Researcher: A phenylalanine on one strand of the target lies among leucines and an isoleucine, in a site edged by charged residues. The target is a LexA family protein from Desulfobulbus, and the binder is an antibody Fv.

Target: MQPPTARDIEIIGRPEASAGVAVALAVASVSAGFPSPAEDYIEQALDLNDLLITNPPATFFVRVTGTSMIEAGIHPDDILAVDRSREARHGDIVIAIVNGELTVKELATTPVLRLIPRNSAYEPIVLREHDDFEIIGKVTGLVRRFR

Starting design: VH: QVQLPESGPRLVKPSETLSLTCSVSGESVNSQFAYWTWIRQHPGKGLEWIGNIQYDGTTNYSPSLKTRLTISIDTSKNQFYLRLNSATAADTAVYYCARIGWSARASSEGTQGLSVWGQGTTVTVSS VL: DIVMTQSPLSLPVTPGEPASISCRSSQSVVDEYGVTILDWYLQKPGQSPQLLIYLLSDRLSGVPDRFSGSGSGTYFTLKISRVEAEDVGVYYCMQGLQLPKTFGQGTKVEIK

Co-folded model of the target and the binder:
Amino acid sequence: MQPPTARDIEIIGRPEASAGVAVALAVASVSAGFPSPAEDYIEQALDLNDLLITNPPATFFVRVTGTSMIEAGIHPDDILAVDRSREARHGDIVIAIVNGELTVKELATTPVLRLIPRNSAYEPIVLREHDDFEIIGKVTGLVRRFR
Amino acid sequence: QVQLPESGPRLVKPSETLSLTCSVSGESVNSQFAYWTWIRQHPGKGLEWIGNIQYDGTTNYSPSLKTRLTISIDTSKNQFYLRLNSATAADTAVYYCARIGWSARASSEGTQGLSVWGQGTTVTVSS
Amino acid sequence: DIVMTQSPLSLPVTPGEPASISCRSSQSVVDEYGVTILDWYLQKPGQSPQLLIYLLSDRLSGVPDRFSGSGSGTYFTLKISRVEAEDVGVYYCMQGLQLPKTFGQGTKVEIK
Repeated sequence: MQPPTARDIEIIGRPEASAGVAVALAVASVSAGFPSPAEDYIEQALDLNDLLITNPPATFFVRVTGTSMIEAGIHPDDILAVDRSREARHGDIVIAIVNGELTVKELATTPVLRLIPRNSAYEPIVLREHDDFEIIGKVTGLVRRFR
Repeated sequence: QVQLPESGPRLVKPSETLSLTCSVSGESVNSQFAYWTWIRQHPGKGLEWIGNIQYDGTTNYSPSLKTRLTISIDTSKNQFYLRLNSATAADTAVYYCARIGWSARASSEGTQGLSVWGQGTTVTVSS
Repeated sequence: DIVMTQSPLSLPVTPGEPASISCRSSQSVVDEYGVTILDWYLQKPGQSPQLLIYLLSDRLSGVPDRFSGSGSGTYFTLKISRVEAEDVGVYYCMQGLQLPKTFGQGTKVEIK
């Protein structure tokens, strides 16, 4: 089994357990039907890792290096959170290895199995009998820094 | 090698339920990329797609049979099943199970076509 | 339902010569990404069907290269460049774009 090559993404690392930076979140959506007014004043802390990562032990990060997903809002230098523990379903954005090449695409399982670029300049990857194919994980979050 | 032997009664009386089992070996039915399929062939006729099922129990049925048809799967036994209620002579056929798709991981044996077939079992519906 | 119509229904052949089977669909079997979801199957006498060609032109591993598939939108052709005695049987096209999946009525190929 050969190691994958990166053409579309670059694996960066895994999240570390850390204190992070907690930012206060006001509890704004409490319904008028709830009779607990003392709890309405409690602010909640928000850690962006908790917001973006649902299963930290199974999550890793990749950097987008290609343009195959720009019509889905995924651009070069974006950081994607990838969850290896979830089974991907039709319509999910996934990280996959196809014939040794690592890529980010939309998974389509019907009517036939293929990996869909969200960029009209690219062709879908239609899986054939001889293809080696593995879903690495489901993309669950995106971080972009603006400069 | 993946094998899909069919089994079940070969003679069914009219109005009774036709029940068949497809026993899968060499591969797990627990694959999100596979469709476990029933196909039949009437005497002297061509092939008819009946329906399929995925590992999670999601089914698709031929509209002509839908009201009488149940396809089910048991991942712990690595089997999937056909039940066709209210059998008539028109249900006399050779019944095949087949697979399209891939195992849960990469496999060179996966395809976009029906690449694995059982040997077929003849079911006769007769008084 | 998409109706698949094969021609001819019976095809006597001489070993060593080419053969051609056509299949027409009642509507397009090309999906929204331009993939033609059309298969060819062979059922040899006394056997289960076997896949020859999928997705219009992709030959399954182990199928001899004398078999080739081609076509467009609603008209498809399976060609055998040099027929061999082992190629006898009934050939079926099948569309997989829409449910129910539907087969052509079959083309019986036999040695004359």

How do they meet?

Modeller: All structures and binding effects here are inferred by computation rather than observed. Numbering is sequential along each chain. That phenylalanine, target F133, forms a hydrophobic patch with L107, L113 and I135, covered by heavy F33. Heavy W102 and Q112 meet target L113 and L127, while the light chain engages target R114, R128 and E129. Each trial is compared with the template, the best design so far.

Researcher: Describe the change in predicted affinity from heavy Y55H/D56N/A104G.

Modeller: Predicted affinity rises, and this becomes the template. In CDR-H2, heavy H55 keeps the hydrogen bond to target E87 with a smaller ring. Heavy N56 gives up a salt bridge to target R89 and only grazes E87; removing a negative charge near that glutamate may compensate. Heavy 104 has no stable contact either way. No single mutation can take the credit.

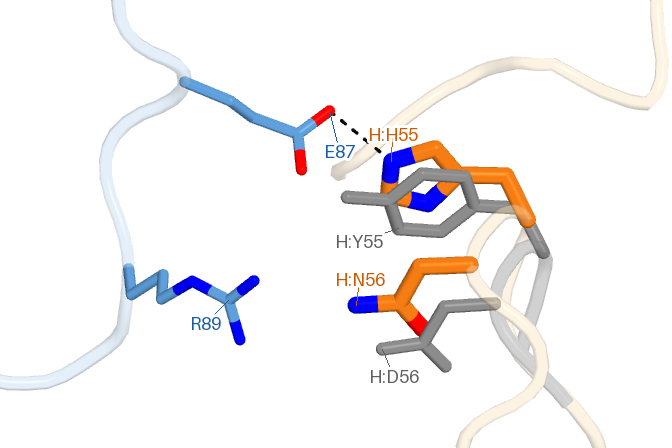
Heavy Y55H/D56N near target E87 and R89, with old side chains gray, new ones orange and target residues blue. In every panel, a dashed line is a polar contact in that particular model; some don't hold up in repeat predictions, and the text doesn't count them.

Researcher: Compare heavy W102Y/A106P plus light I37V with the template: which binds more tightly?

Modeller: Neither; their predicted binding looks equivalent, so the template stays. In CDR-H3, heavy Y102 still rests against target L113 and L127, trading packing on R128 for hydrogen bonds to the L127 and R128 backbone. Heavy P106 reaches target D132. The shorter light V37 loses target P111, while light L55 gains V112. Gains and losses may cancel.

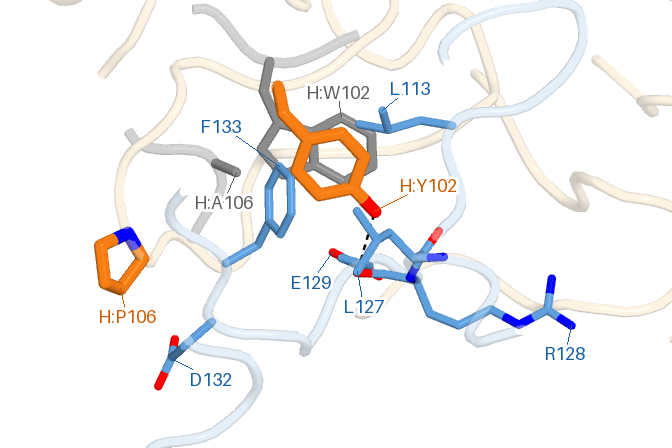
Heavy W102Y/A106P with target L113, L127, R128, D132 and F133.

Researcher: Does heavy T58S/A106P plus light I37V show enhanced affinity?

Modeller: No, predicted affinity is comparable, and nothing carries forward. Neither new heavy residue holds a contact. Light V37 again keeps target V112 and loses P111, while heavy F33 picks up target T109. The isoleucine's extra methyl group seems dispensable.

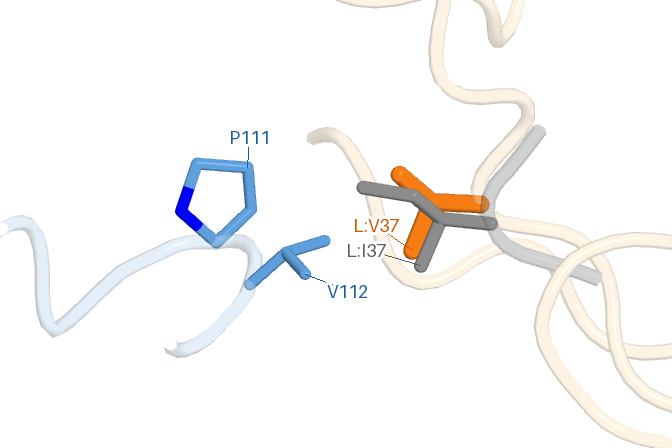
Light I37V beside target P111 and V112.

Researcher: Would you expect heavy N56D/R105K/A106R plus light I37V to loosen the hold?

Modeller: No, the predicted hold is essentially unchanged, and the template stays. Heavy D56 restores the bridge to target R89 but sits near the like-charged E87, plausibly an even trade. Heavy K105 and R106 find no lasting partner, and light V37 behaves as before. This cautions against crediting heavy D56N alone for the earlier gain.

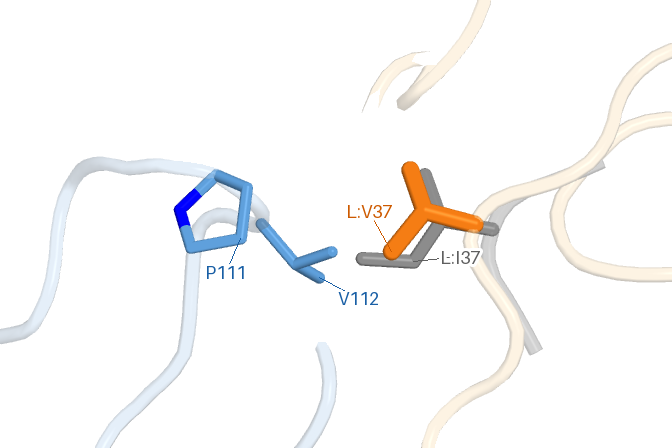
Light I37V with target P111 and V112.

Researcher: Has binding improved with heavy S107T/Q112P plus light S61N/L97E?

Modeller: No, predicted binding has declined, so these are dropped. Heavy Q112 hydrogen-bonds to the backbone of target L113 and L127; proline has no donor and keeps only the packing against V112. Light N61 loses the side-chain bonds to target E129 and H130, and light E97 hardly reaches target P111, where leucine packs. Heavy 107 stays marginal. The lost hydrogen bonds are a likely cause.

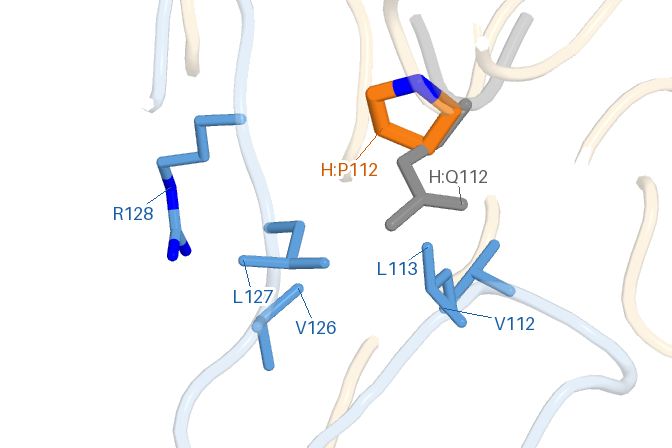
Heavy Q112P with target V112, L113 and L127.

Researcher: True or false: heavy Q112R plus light D31Y/L60N/L97W binds about as well as the template?

Modeller: False; it is predicted to bind far worse and is discarded. No reliable pose emerges, so its contacts are unknown. The mutations replace heavy Q112's backbone-binding amide, light D31's charge opposite target R114, and the light-chain leucines against target E129 and P111. Any could contribute.

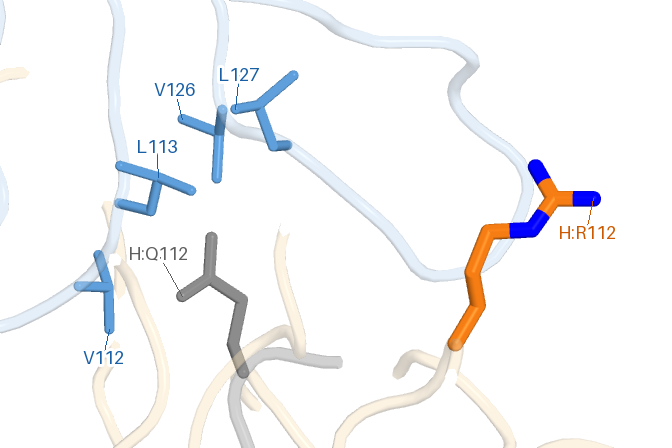
Heavy Q112R laid onto the template's pose, near target V112, L113 and L127.

Researcher: How does predicted affinity change with heavy Y35F plus light Y33N/Y54S/D58E?

Modeller: It falls, and the template stays. Lacking a hydroxyl, heavy F35 loses the bond to target T109's backbone and leans on T110. Light Y33 spreads over target R114, I116 and P124; asparagine bonds to R114 and keeps P124 but loses I116. In the framework, light S54 appears too short to reach target E129's backbone. Light E58 preserves the salt bridge to target R128, without the packing.

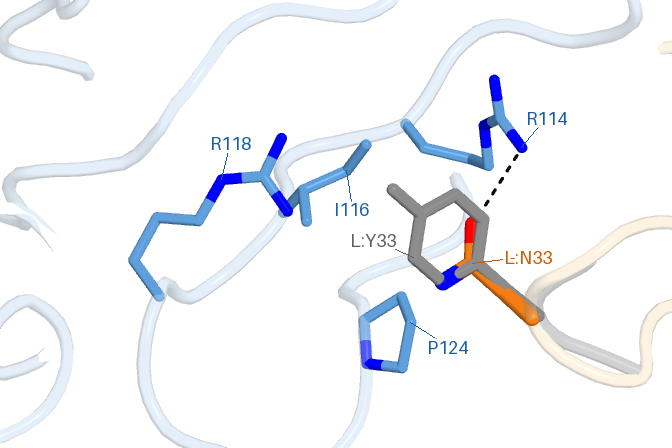
Light Y33N with target R114, I116 and P124.

Researcher: Which binds more tightly, the template or heavy W102Q/Q112W plus light V35F/S61E?

Modeller: The template does, by prediction, and it stays. Heavy W112 cannot reproduce glutamine's two backbone bonds, although heavy Q102 takes over the one to target L113. Light E61 brings negative charge beside target E129. The pose shifts, and heavy F33 loses target L107 and F133. New packing by light F35 on target R114, P124 and V126 apparently cannot compensate.

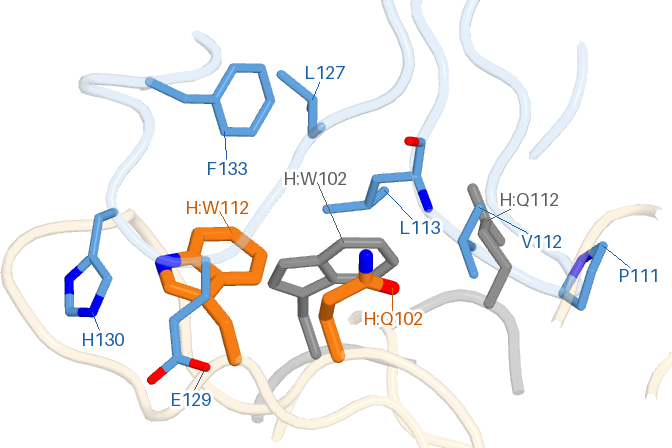
Heavy W102Q/Q112W near target V112, L113, E129 and F133, with the old binder laid onto the new pose.

Researcher: Does heavy W102Q/A106V/S107Y enhance affinity?

Modeller: No, predicted affinity is diminished, so it is set aside. Heavy W102 lies against target L113, L127 and R128, whereas glutamine merely brushes the patch. Heavy V106 skims target E134, and heavy Y107 finds no stable contact. Since tyrosine is tolerated at heavy 102, the position probably wants an aromatic ring.

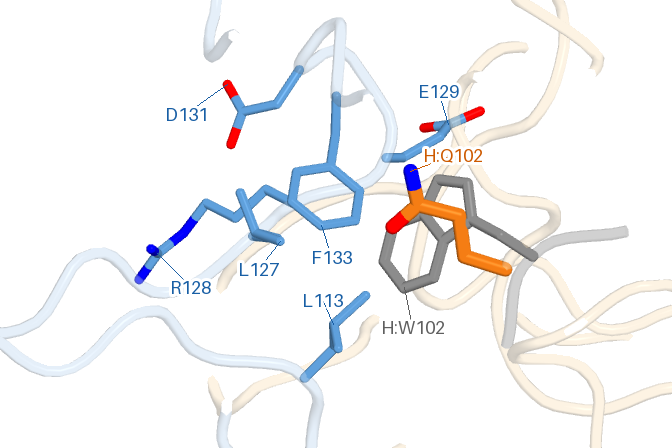
Heavy W102Q with target L113, L127, R128 and F133.

Researcher: Would heavy F33Y/R105P/S107V plus light D31P loosen the hold?

Modeller: Yes, the modelled hold loosens, and the template stays. In CDR-H1, heavy Y33 keeps target L113, F133 and I135 but loses L107; its hydroxyl may suit this oily patch poorly. Light P31 forfeits the salt bridge to target R114, and nearby light Y33 slips off I116. Heavy 105 and 107 make little contact before or after.

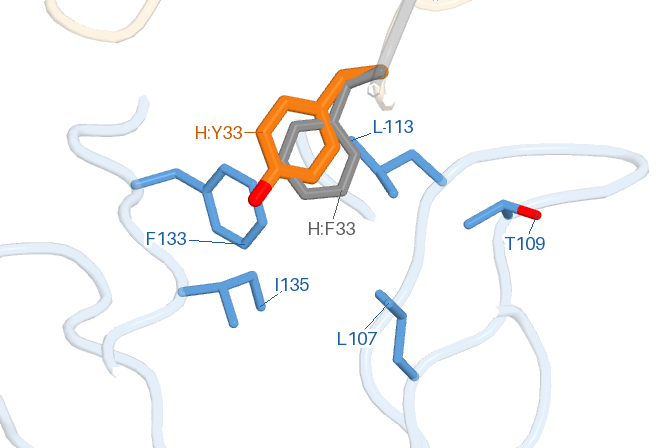
Heavy F33Y among target L107, L113, F133 and I135.

Researcher: Has binding improved with heavy S107Y plus light Y33R/S61F?

Modeller: No, predicted binding has declined sharply, and none is kept. The binder adopts a different pose. Light R33 leaves the target R114 surface and pairs with D131, close to the like-charged R128. Light F61 loses the bonds to target E129 and H130, and heavy Y107 lands on target R84 and S85. These new contacts seem poor substitutes for the original ones.

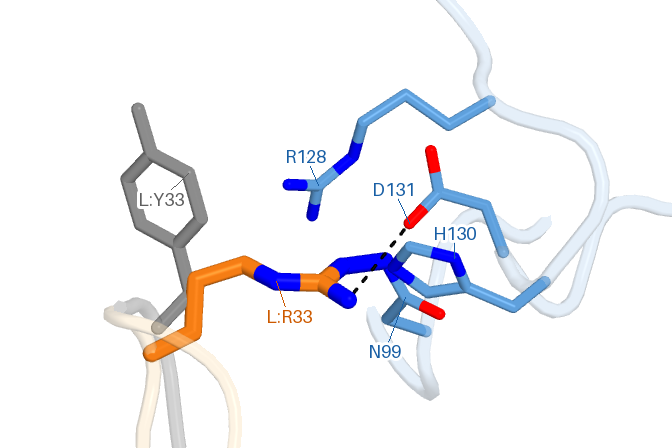
Light Y33R near target N99, R128 and D131, with the old binder laid onto the new pose.

Researcher: Claim: heavy Y35F plus light L55P/L60F and the template bind about equally. True or false?

Modeller: False; the variant is predicted to bind far worse and is dropped. Its pose is too uncertain for contacts to explain why. Heavy F35 lacks the hydroxyl that bonds to target T109, and light F60 adds bulk where leucine meets target E129. Light L55 makes only glancing contacts, but proline there might distort CDR-L2.

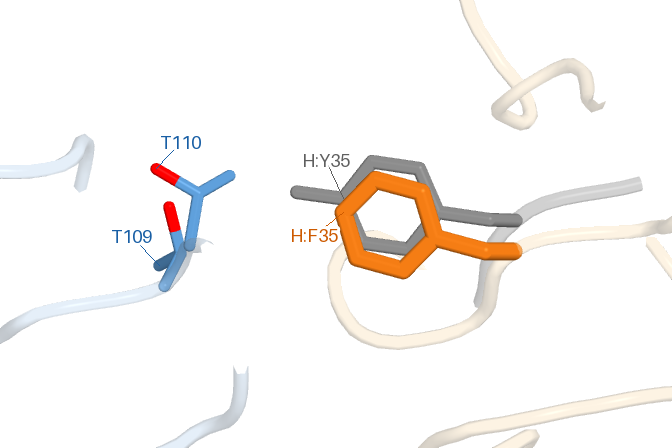
Heavy Y35F beside target T109 and T110.

Researcher: Describe the effect of heavy Y35R plus light Y54L/L60P/S61D.

Modeller: Predicted affinity falls steeply, so the template stays. Heavy R35 retains the bond to target T109, which points suspicion at the light chain. Light L54 loses the bond to target E129's backbone, and light P60 scarcely reaches that residue. Light D61 keeps some hydrogen bonds but places its charge beside the same glutamate, probably repelling it.

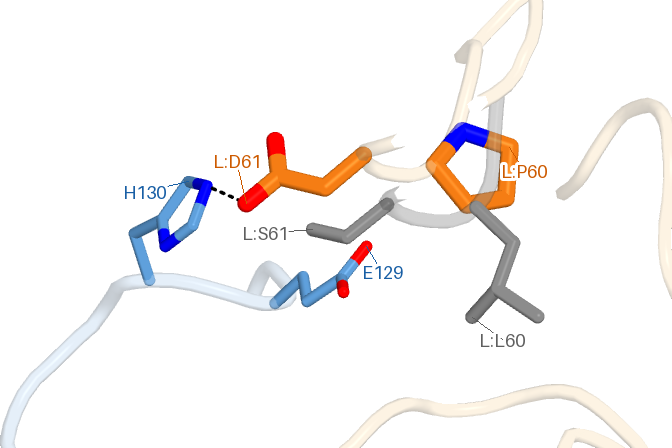
Light L60P/S61D with target E129 and H130.

Researcher: Which binds more tightly, heavy S31G/A34V/W102Y/A106P or the template?

Modeller: The variant is predicted to, and it becomes the template. Heavy Y102 covers target L113, L127 and F133 and bonds to the L127 and R128 backbone. Heavy P106 meets target E134, and heavy G104 pairs backbone to backbone with target I135. Heavy Q32 and Y35 lose their bonds to target A88 and T109. Heavy G31 and V34 make no stable contact, but since heavy W102Y/A106P is neutral alongside light I37V, they may help by repositioning the loops.

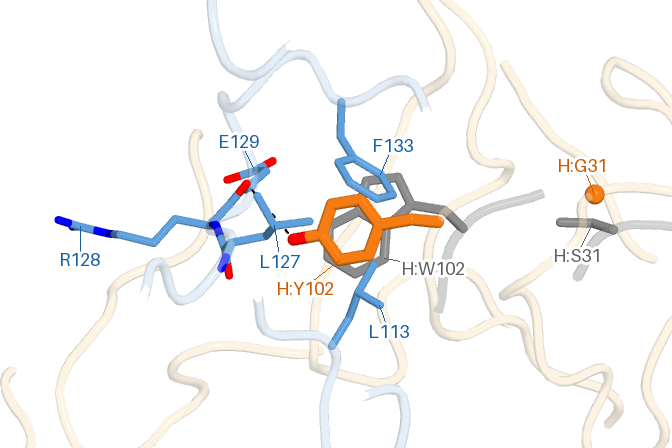
Heavy S31G/W102Y with target L113, L127, R128 and F133.

Researcher: Does heavy R105K/L114F plus light I37V show enhanced affinity over this template?

Modeller: No, predicted affinity is comparable, and they are not adopted. Heavy K105 grazes target F133 and E134 as arginine does, heavy 114 still has no stable contact, and light V37 keeps both target P111 and V112.

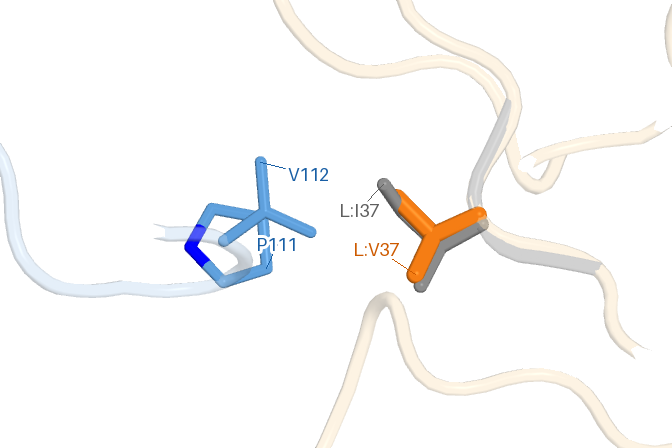
Light I37V against target P111 and V112.

Researcher: Which design is best overall?

Modeller: The one carrying heavy S31G/A34V/Y55H/D56N/W102Y/A104G/A106P, with the light chain unchanged. It is predicted to bind better than the start, with a confidently modelled interface.

Final design: VH: QVQLPESGPRLVKPSETLSLTCSVSGESVNGQFVYWTWIRQHPGKGLEWIGNIQHNGTTNYSPSLKTRLTISIDTSKNQFYLRLNSATAADTAVYYCARIGYSGRPSSEGTQGLSVWGQGTTVTVSS VL: DIVMTQSPLSLPVTPGEPASISCRSSQSVVDEYGVTILDWYLQKPGQSPQLLIYLLSDRLSGVPDRFSGSGSGTYFTLKISRVEAEDVGVYYCMQGLQLPKTFGQGTKVEIK

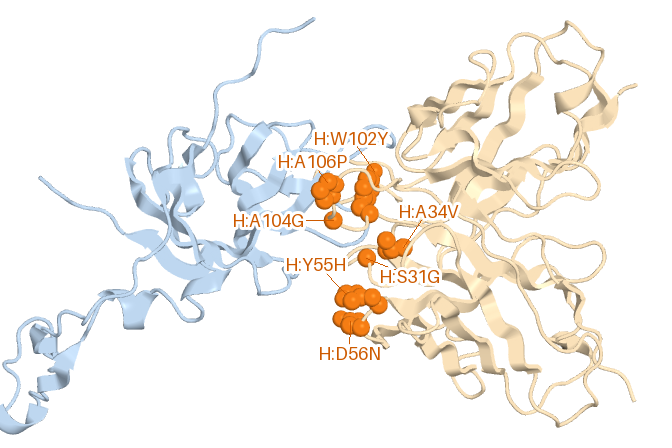
The final complex, with the target pale blue, the binder pale orange and side chains that differ from the start as orange spheres.

Researcher: What does this target want from a binder?

Modeller: The mutations come in groups, so individual roles are inferences. The predictions favor aromatic rings on the hydrophobic patch: phenylalanine at heavy 33, and tyrosine or tryptophan at heavy 102. They also favor hydrogen bonds to exposed target backbone, from heavy Q112, Y102 and G104 and light Y54.

Around the edge, they favor acidic light 31 and 58 opposite target R114 and R128, light Y33's ring across target R114, I116 and P124, and uncharged light L60 and S61 beside target E129. Conservative changes at light 37 and heavy 105 look neutral. They argue against replacing heavy Q112, removing the rings at heavy 102 or light 33 and 54, placing an acid at light 61, and putting proline into the light chain's contact loops.